# Mutating a nanobody against bacterial acyl carrier protein

A conserved serine, the attachment point for the phosphopantetheine arm of bacterial acyl carrier protein, marked the site on this target. Beside it ran a hydrophobic strip of helix, bordered largely by acidic side chains.

Target sequence: MEEREIREKVARVVKEKLGVEDDKIVDSAEYVKDLGADSLALVDIAMALEDEFGVKIPDEDINKITTIGATISYIKEHLG

Starting nanobody: DVQLVESGGGLVQPGGSLRLSCAASGRTSGIYVMGWFRQAPGKEREFIGAITWRGDRAYYALSEKGRFTISRDNSKNTLYLQMNSLRPEDTAVYYCAARVRLELEGRHEEYWGQGTLVTVSS

In silico complex, binder last:
């Protein structure tokens, strides 16, 4: 899967779950500080990403995915 | 609006078990994730874990994995927290929270219960 497609799918999930505009979904954006996520929203996003990409995100990895860029990198490493 | 009411708190001995309930009422059709938090005296509120409406999977904060189990009963709109092997440091007010999607435009509201006190003491 190309990185562009990963980025498009991640952006769609984040926009759907957080209600933010496309221009706020940049690699450096932090879910909590920049996008207004709380702990419940992060769980919902993580599980939506599992469904979207067919990956597994163990509980211990959810708190490693703190930015849009980290999310994309995580998915790239775990696609299979 | 959504109302959340926790119950099941009380005094329990170290090593004991306790099951907390959170009953959701009102406009519950928009609930898509629910979770448990706790706050010990003088400490910041701590996230315990959450469960999504779509599945049976619960997420747990690393510190609580293995002793606590989150589940829900869709027929009763009730969230549960099963706590085992309780320790004095688990003493806290335990809160239930829910995120609710209210309208087609993706607006969200967060609702909290009043909390239930759990005291773990010999």
């Amino acid at each position: 899967m190309e990185e562009r497609e990963i980025r498009e799918k991640v952006a769609r999930v984040v926009k759907e779950k957080l209600g933010v505009e496309d221009d706020k979904i940049v690699d450096s954006a932090e879910y909590v500080k920049d996008l207004g996520a709380d702990s419940l929203a992060l769980v919902d996003i993580a599980m939506a990403l599992e469904d979207e990409f067919g990956v597994k995100i163990p509980d211990e990895d959810i708190n490693k995915i703190t930015t849009i860029g980290a999310t994309i990198s995580y998915i790239k490493e775990h696609l299979g | 609006d959504v109302q959340l009411v926790e119950s099941g708190g009380g005094l329990v001995q170290p090593g004991g078990s306790l099951r907390l309930s959170c009953a959701a009422s009102g406009r519950t059709s928009g609930i898509y994730v629910m979770g448990w938090f706790r706050q010990a005296p003088g400490k910041e509120r701590e996230f315990i874990g959450a469960i999504t409406w779509r599945g049976d999977r619960a997420y747990y904060a690393l510190s609580e994995k293995g002793r606590f189990t989150i589940s829900r009963d869709n027929s009763k709109n009730t969230l549960y927290l099963q706590m085992n092997s309780l320790r004095p440091e688990d003493t806290a007010v335990y809160y239930c929270a829910a995120r609710v999607r209210l309208e087609l435009e993706g607006r969200h509201e967060e609702y909290w219960g009043q909390g239930t006190l759990v005291t773990v003491s010999s």

All structures and binding outcomes here came from computation, and none was measured. Residues were numbered sequentially along each chain, without an antibody numbering scheme. Every mutation was in the nanobody, and each mutant was compared with the parent sequence, meaning the best design up to that point.

## R101->N

R101 in CDR3 sat near target K17, placing two positive charges together. Against the parent sequence, R101->N was predicted to be equivalent and was not kept. The asparagine found no lasting contact, and any repulsion it relieved was probably minor.

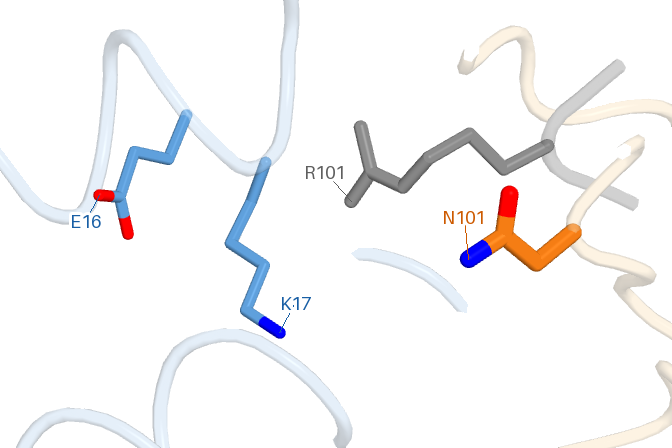
R101->N near target E16 and K17, with the old side chain gray, the new one orange and target residues blue. In every panel, a dashed line is a polar contact in that particular model; a bond that most other predictions lack is treated as absent in the text.

## R57->W

R57 in CDR2 lay against target M47, formed salt bridges with E50 and D59, and hydrogen-bonded to the backbone of target I57. When R57->W was introduced, predicted binding weakened, and the parent sequence stayed. The mutant could not be placed reliably. Tryptophan offered hydrophobic surface but no charge, so the loss of ion pairing was a plausible cause.

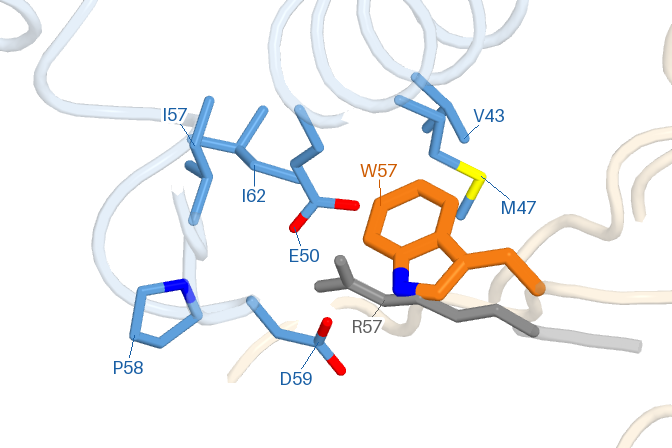
R57->W overlaid on the parent pose, with target M47, E50, I57 and D59.

## A50->W, R57->M and Y59->I

In CDR2, A50 touched target V43, R57 paired with target E50 and D59, and Y59 covered target V43, D59 and I62. Together, A50->W, R57->M and Y59->I weakened modelled binding and were dropped. No dependable pose emerged. Crowding at position 50, the missing charge or the missing aromatic ring could each have contributed.

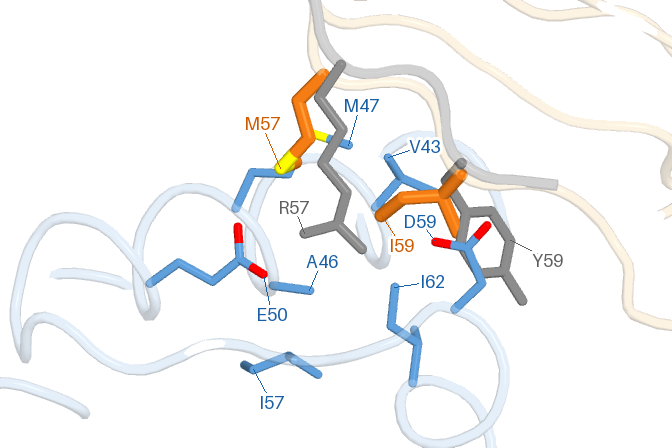
R57->M and Y59->I overlaid on the parent pose, with target V43, E50, D59 and I62.

## A98->I

A98 in CDR3 only grazed target L40. The modelled complex bearing A98->I was likely no different in strength from that of the parent sequence, which was retained. Isoleucine also scarcely reached L40. Elsewhere, V33 met target D44, R101 paired with target E16, and R99 moved its salt bridge from target D38 to D44, with no evident net benefit.

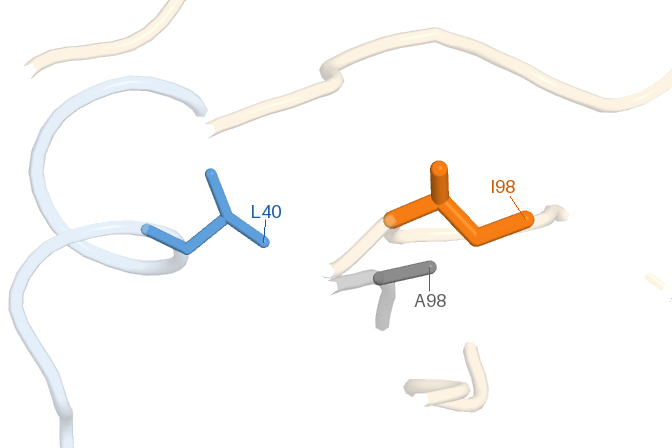
A98->I beside target L40.

## H108->Y

H108 in CDR3 made only glancing contact with target E16 and K17. Compared with the parent sequence, H108->Y was predicted to be better, and it was carried forward.

The tyrosine rested on both residues and hydrogen-bonded to K17, suggesting that its longer reach closed a gap. Contacts around target D44 shifted too: V33 and R99 settled against it as Y32 withdrew, and R99 made its salt bridge there instead of with target D38. A similar switch had accompanied the neutral A98->I, so the tyrosine's own contacts seemed the likelier explanation.

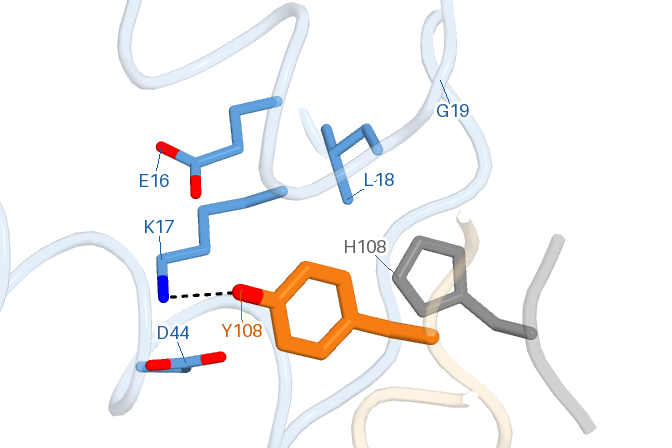
H108->Y with target E16, K17 and D44.

## V33->R and R99->D

V33 in CDR1 leaned on target D44. R99 in CDR3 formed a salt bridge with that aspartate, lay across target L40 and A41, and hydrogen-bonded to the backbone of target K17. With V33->R and R99->D introduced, predicted binding was greatly weakened, and both were discarded. The pose was uncertain. An aspartate facing D44 could have been repelled, and arginine may not have fitted in the valine's space.

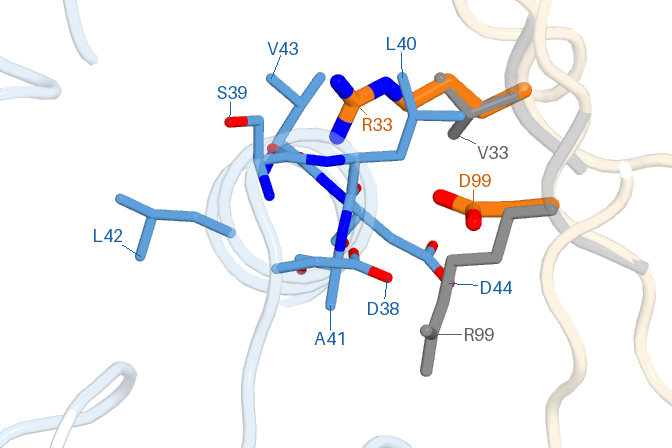
V33->R and R99->D overlaid on the parent pose, with target D38, L40 and D44.

## R57->G, R99->T and Y108->F

R57 paired with target E50, R99 paired with target D44, and Y108 hydrogen-bonded to target K17. The combination of R57->G, R99->T and Y108->F sharply weakened computed binding and was rejected. No trustworthy placement was found. Removing two charges and a hydroxyl probably undid polar contacts across the site, though their shares could not be separated.

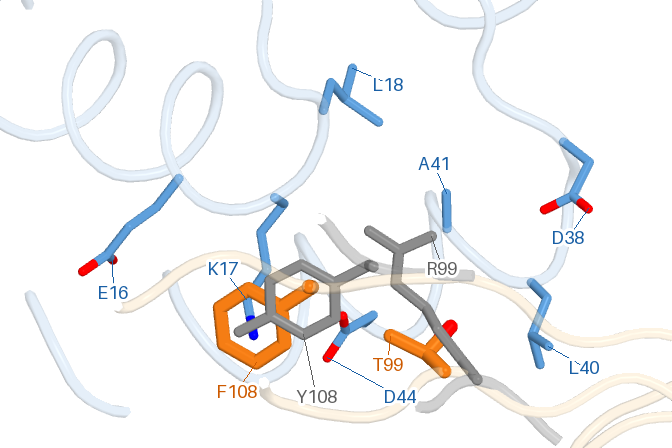
R99->T and Y108->F with target E16, K17, L40 and D44.

## R99->G

R99 linked the backbone of target K17 with the helix bearing target L40, A41 and D44. The complex with R99->G was predicted to be far looser, so the parent sequence stood. Although its pose was unresolved, this mutant isolated the arginine's importance. Glycine presumably gave up the salt bridge, hydrogen bond and packing at once, and may also have made CDR3 more flexible.

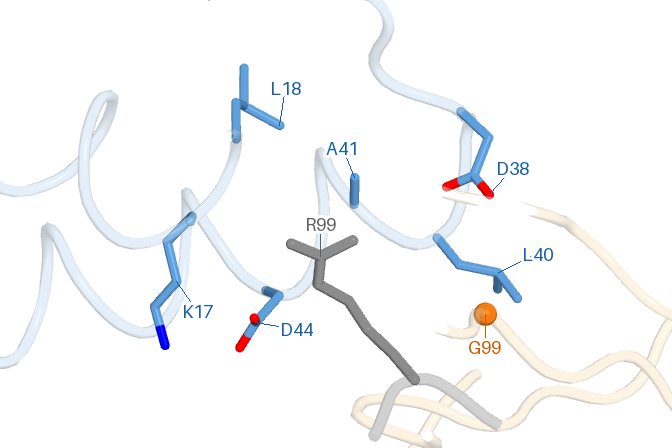
R99->G with target K17, L40, A41 and D44.

## G35->K and E110->T

G35 in CDR1 lightly brushed target L40, while E110 in CDR3 rested on L40 close to the like charge of target D38. Relative to the parent sequence, G35->K with E110->T was predicted to be far worse and was set aside. The binding geometry was unclear. A lysine crowded in beside L40 may have outweighed any relief of repulsion, but neither mutation was tested alone.

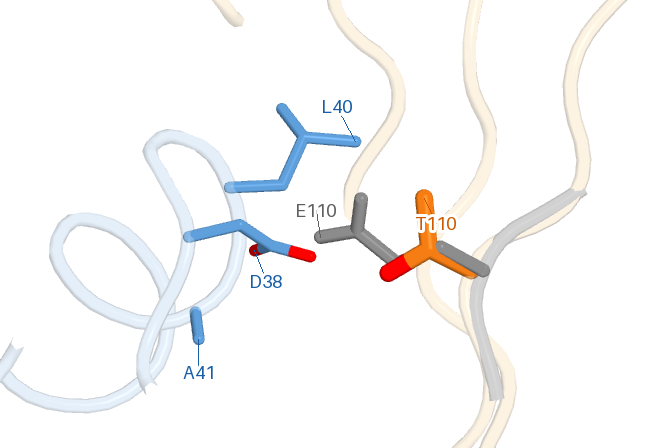
E110->T overlaid on the parent pose, with target D38, L40 and A41.

## A50->L, T52->R and A97->L

In CDR2, A50 touched target V43 and T52 touched target M47, while A97 in CDR3 just reached target L40. When A50->L, T52->R and A97->L were introduced, predicted binding fell steeply, and none was kept. The model settled on no reliable arrangement. All three side chains had grown, so crowding against the hydrophobic strip or within the nanobody was a reasonable suspicion.

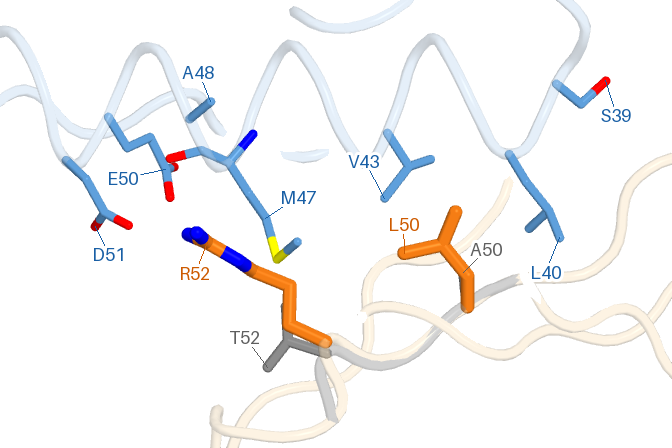
T52->R and A50->L overlaid on the parent pose, with target V43, M47 and D51.

## A50->G and E110->N

A50 contacted target V43, and E110 lay on target L40 with its negative charge near target D38. The pair A50->G and E110->N greatly strengthened predicted binding, and this mutant became the parent sequence.

N110 hydrogen-bonded to D38. G50 made no persistent contact, while framework F47 gained one with target L40. Exchanging a repelled carboxylate for an amide that could donate a hydrogen bond offered a natural explanation, although this mutant alone could not divide the credit.

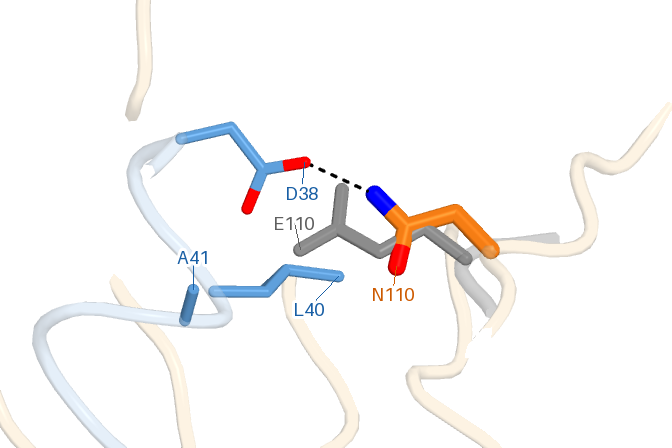
E110->N with target D38, L40 and A41.

## Y32->S

Y32 in CDR1 skimmed target K17 and D44. The computed complex bearing Y32->S was likely about as tight as before, and the parent sequence was unchanged. The serine hydrogen-bonded to D44, and Y59 gained a hydrogen bond to target N63. These bonds may have done little more than replace bonds to water.

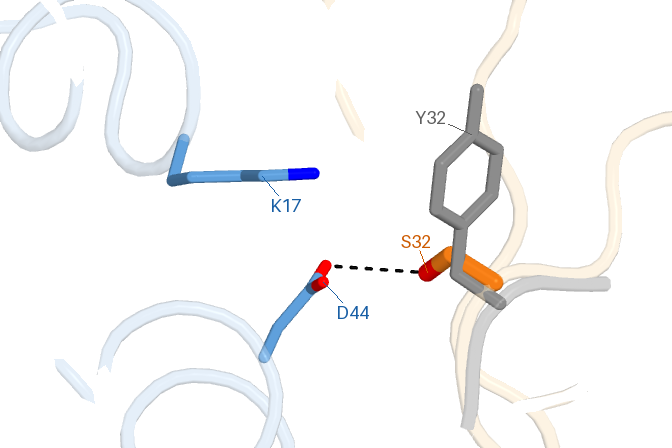
Y32->S with target K17 and D44.

## R57->G and Y108->N

R57 engaged target M47, E50 and the I57 backbone, while Y108 lay against target E16 and K17 and hydrogen-bonded to both. Set against the parent sequence, R57->G with Y108->N was predicted to be much worse and went no further. No convincing pose remained. Shortening both residues probably loosened the hold on two edges of the site.

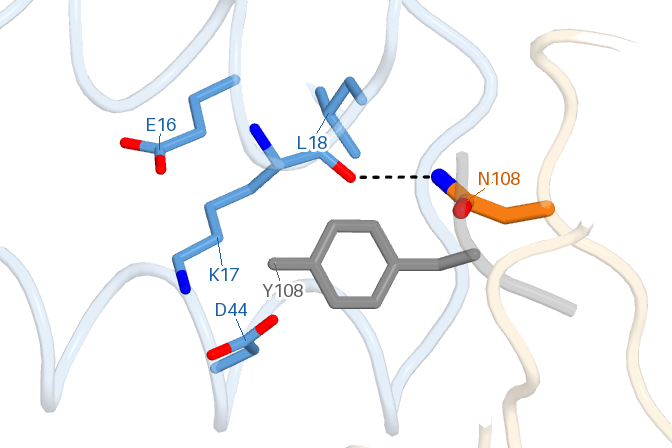
Y108->N with target E16, K17 and D44.

## G35->E and Y108->R

G35 was in marginal contact with target L40, and Y108 covered target E16 and K17. Once G35->E and Y108->R were introduced, modelled binding was much weaker, and the pair was abandoned. The new contacts could not be assigned. Losing the aromatic ring may have mattered, as may forcing a charged side chain into position 35, as with the earlier lysine.

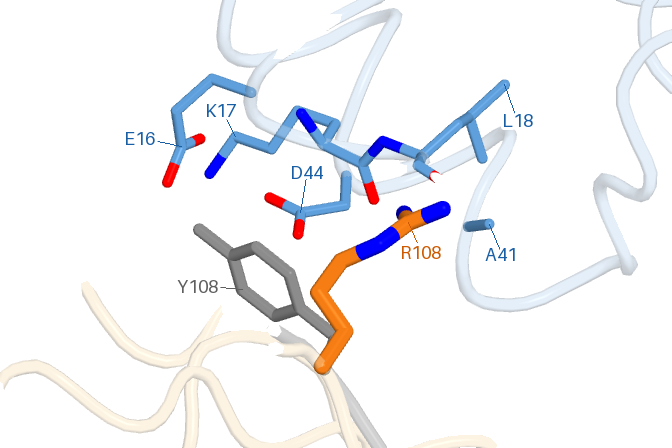
Y108->R overlaid on the parent pose, with target E16, K17 and D44.

## G50->A

G50 in CDR2 had no stable partner on the target. The reversion G50->A left predicted binding essentially as it was, so glycine stayed. Alanine regained target V43 while F47 lost target L40, perhaps an even trade. Because either small residue served, the earlier large gain most likely came from E110->N.

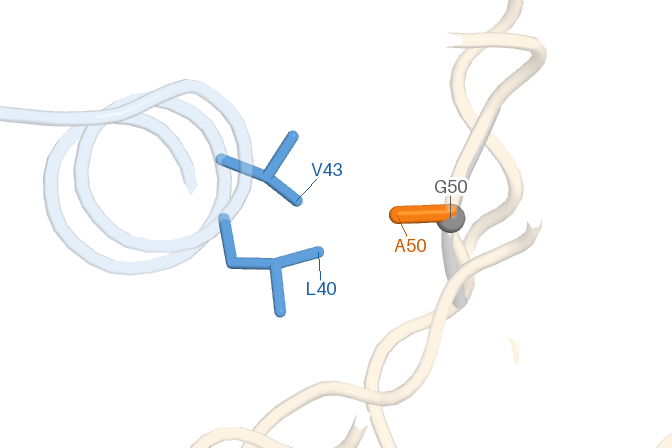
G50->A with target L40 and V43.

## Y32->S, M34->Y and T52->N

In CDR1, Y32 grazed target K17 and D44, and M34 hardly reached target L40. T52 in CDR2 rested on target M47. The complex bearing Y32->S, M34->Y and T52->N was predicted to be tighter than that of the parent sequence, and all three were adopted.

S32 hydrogen-bonded to D44, but Y34 and N52 only brushed L40 and M47, respectively, and V33 lost contact with target V43. Since Y32->S alone had been neutral, these contacts did not explain the gain.

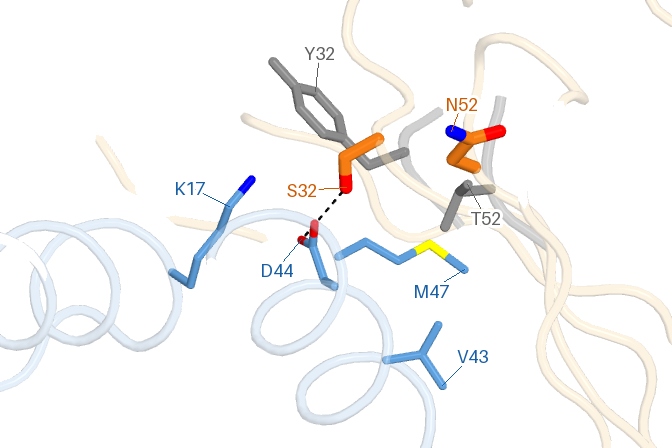
Y32->S and T52->N with target K17, V43, D44 and M47.

## S32->Y, I51->Y and R99->V

S32 hydrogen-bonded to target D44, I51 in CDR2 had no regular target contact, and R99 spanned target K17, L40, A41 and D44. Against the parent sequence, S32->Y, I51->Y and R99->V were predicted to be far worse and were not retained. The mutant lacked a well-defined pose. Losing the arginine was the leading suspect, given R99->G, though the two tyrosines could have added to the damage.

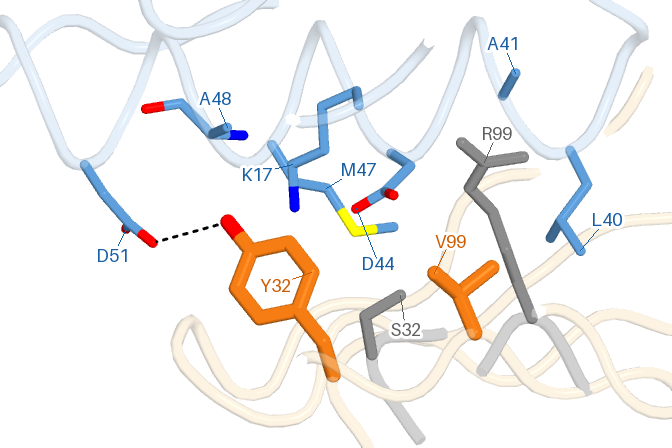
R99->V and S32->Y with target K17, L40, A41 and D44.

## The resulting nanobody and the target's preferences

The best design carried Y32->S, M34->Y, A50->G, T52->N, H108->Y and E110->N. It was predicted to bind far better than the starting nanobody, with a confidently modelled interface.

Final sequence: DVQLVESGGGLVQPGGSLRLSCAASGRTSGISVYGWFRQAPGKEREFIGGINWRGDRAYYALSEKGRFTISRDNSKNTLYLQMNSLRPEDTAVYYCAARVRLELEGRYENYWGQGTLVTVSS

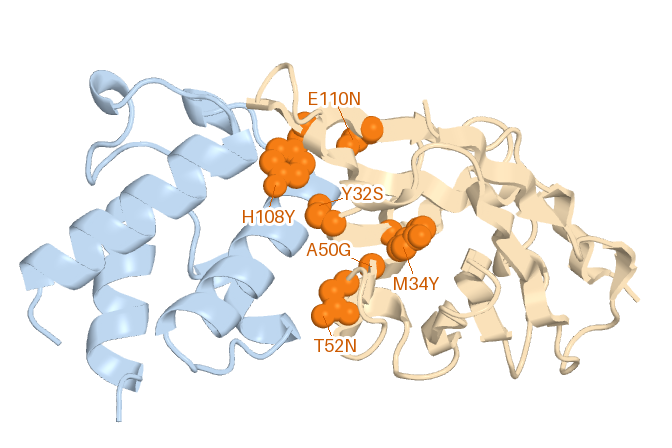
The final complex, with the target pale blue, the nanobody pale orange and side chains that differ from the start as orange spheres.

The predictions favored a hydrophobic center surrounded by partners for the target's acidic residues. In the center, nanobody V33, F37, F47 and Y59 together covered target S39, L40, V43 and I62. Around it, the best-supported choices were arginine at 99 for target D44 and the K17 backbone, arginine at 57 for target E50, tyrosine at 108 for target E16 and K17, and a neutral hydrogen-bonding asparagine at 110 for target D38. Nanobody R54 also paired with target D51, though it was never varied. Position 50 accepted glycine or alanine, and position 32 serine or tyrosine.

The predictions disfavored replacing R57 or R99 and leaving a negative charge beside target D38. On the weaker evidence of combined mutations, they also argued against charged side chains at nanobody position 35, bulky ones at 50, and loss of the tyrosine at 108.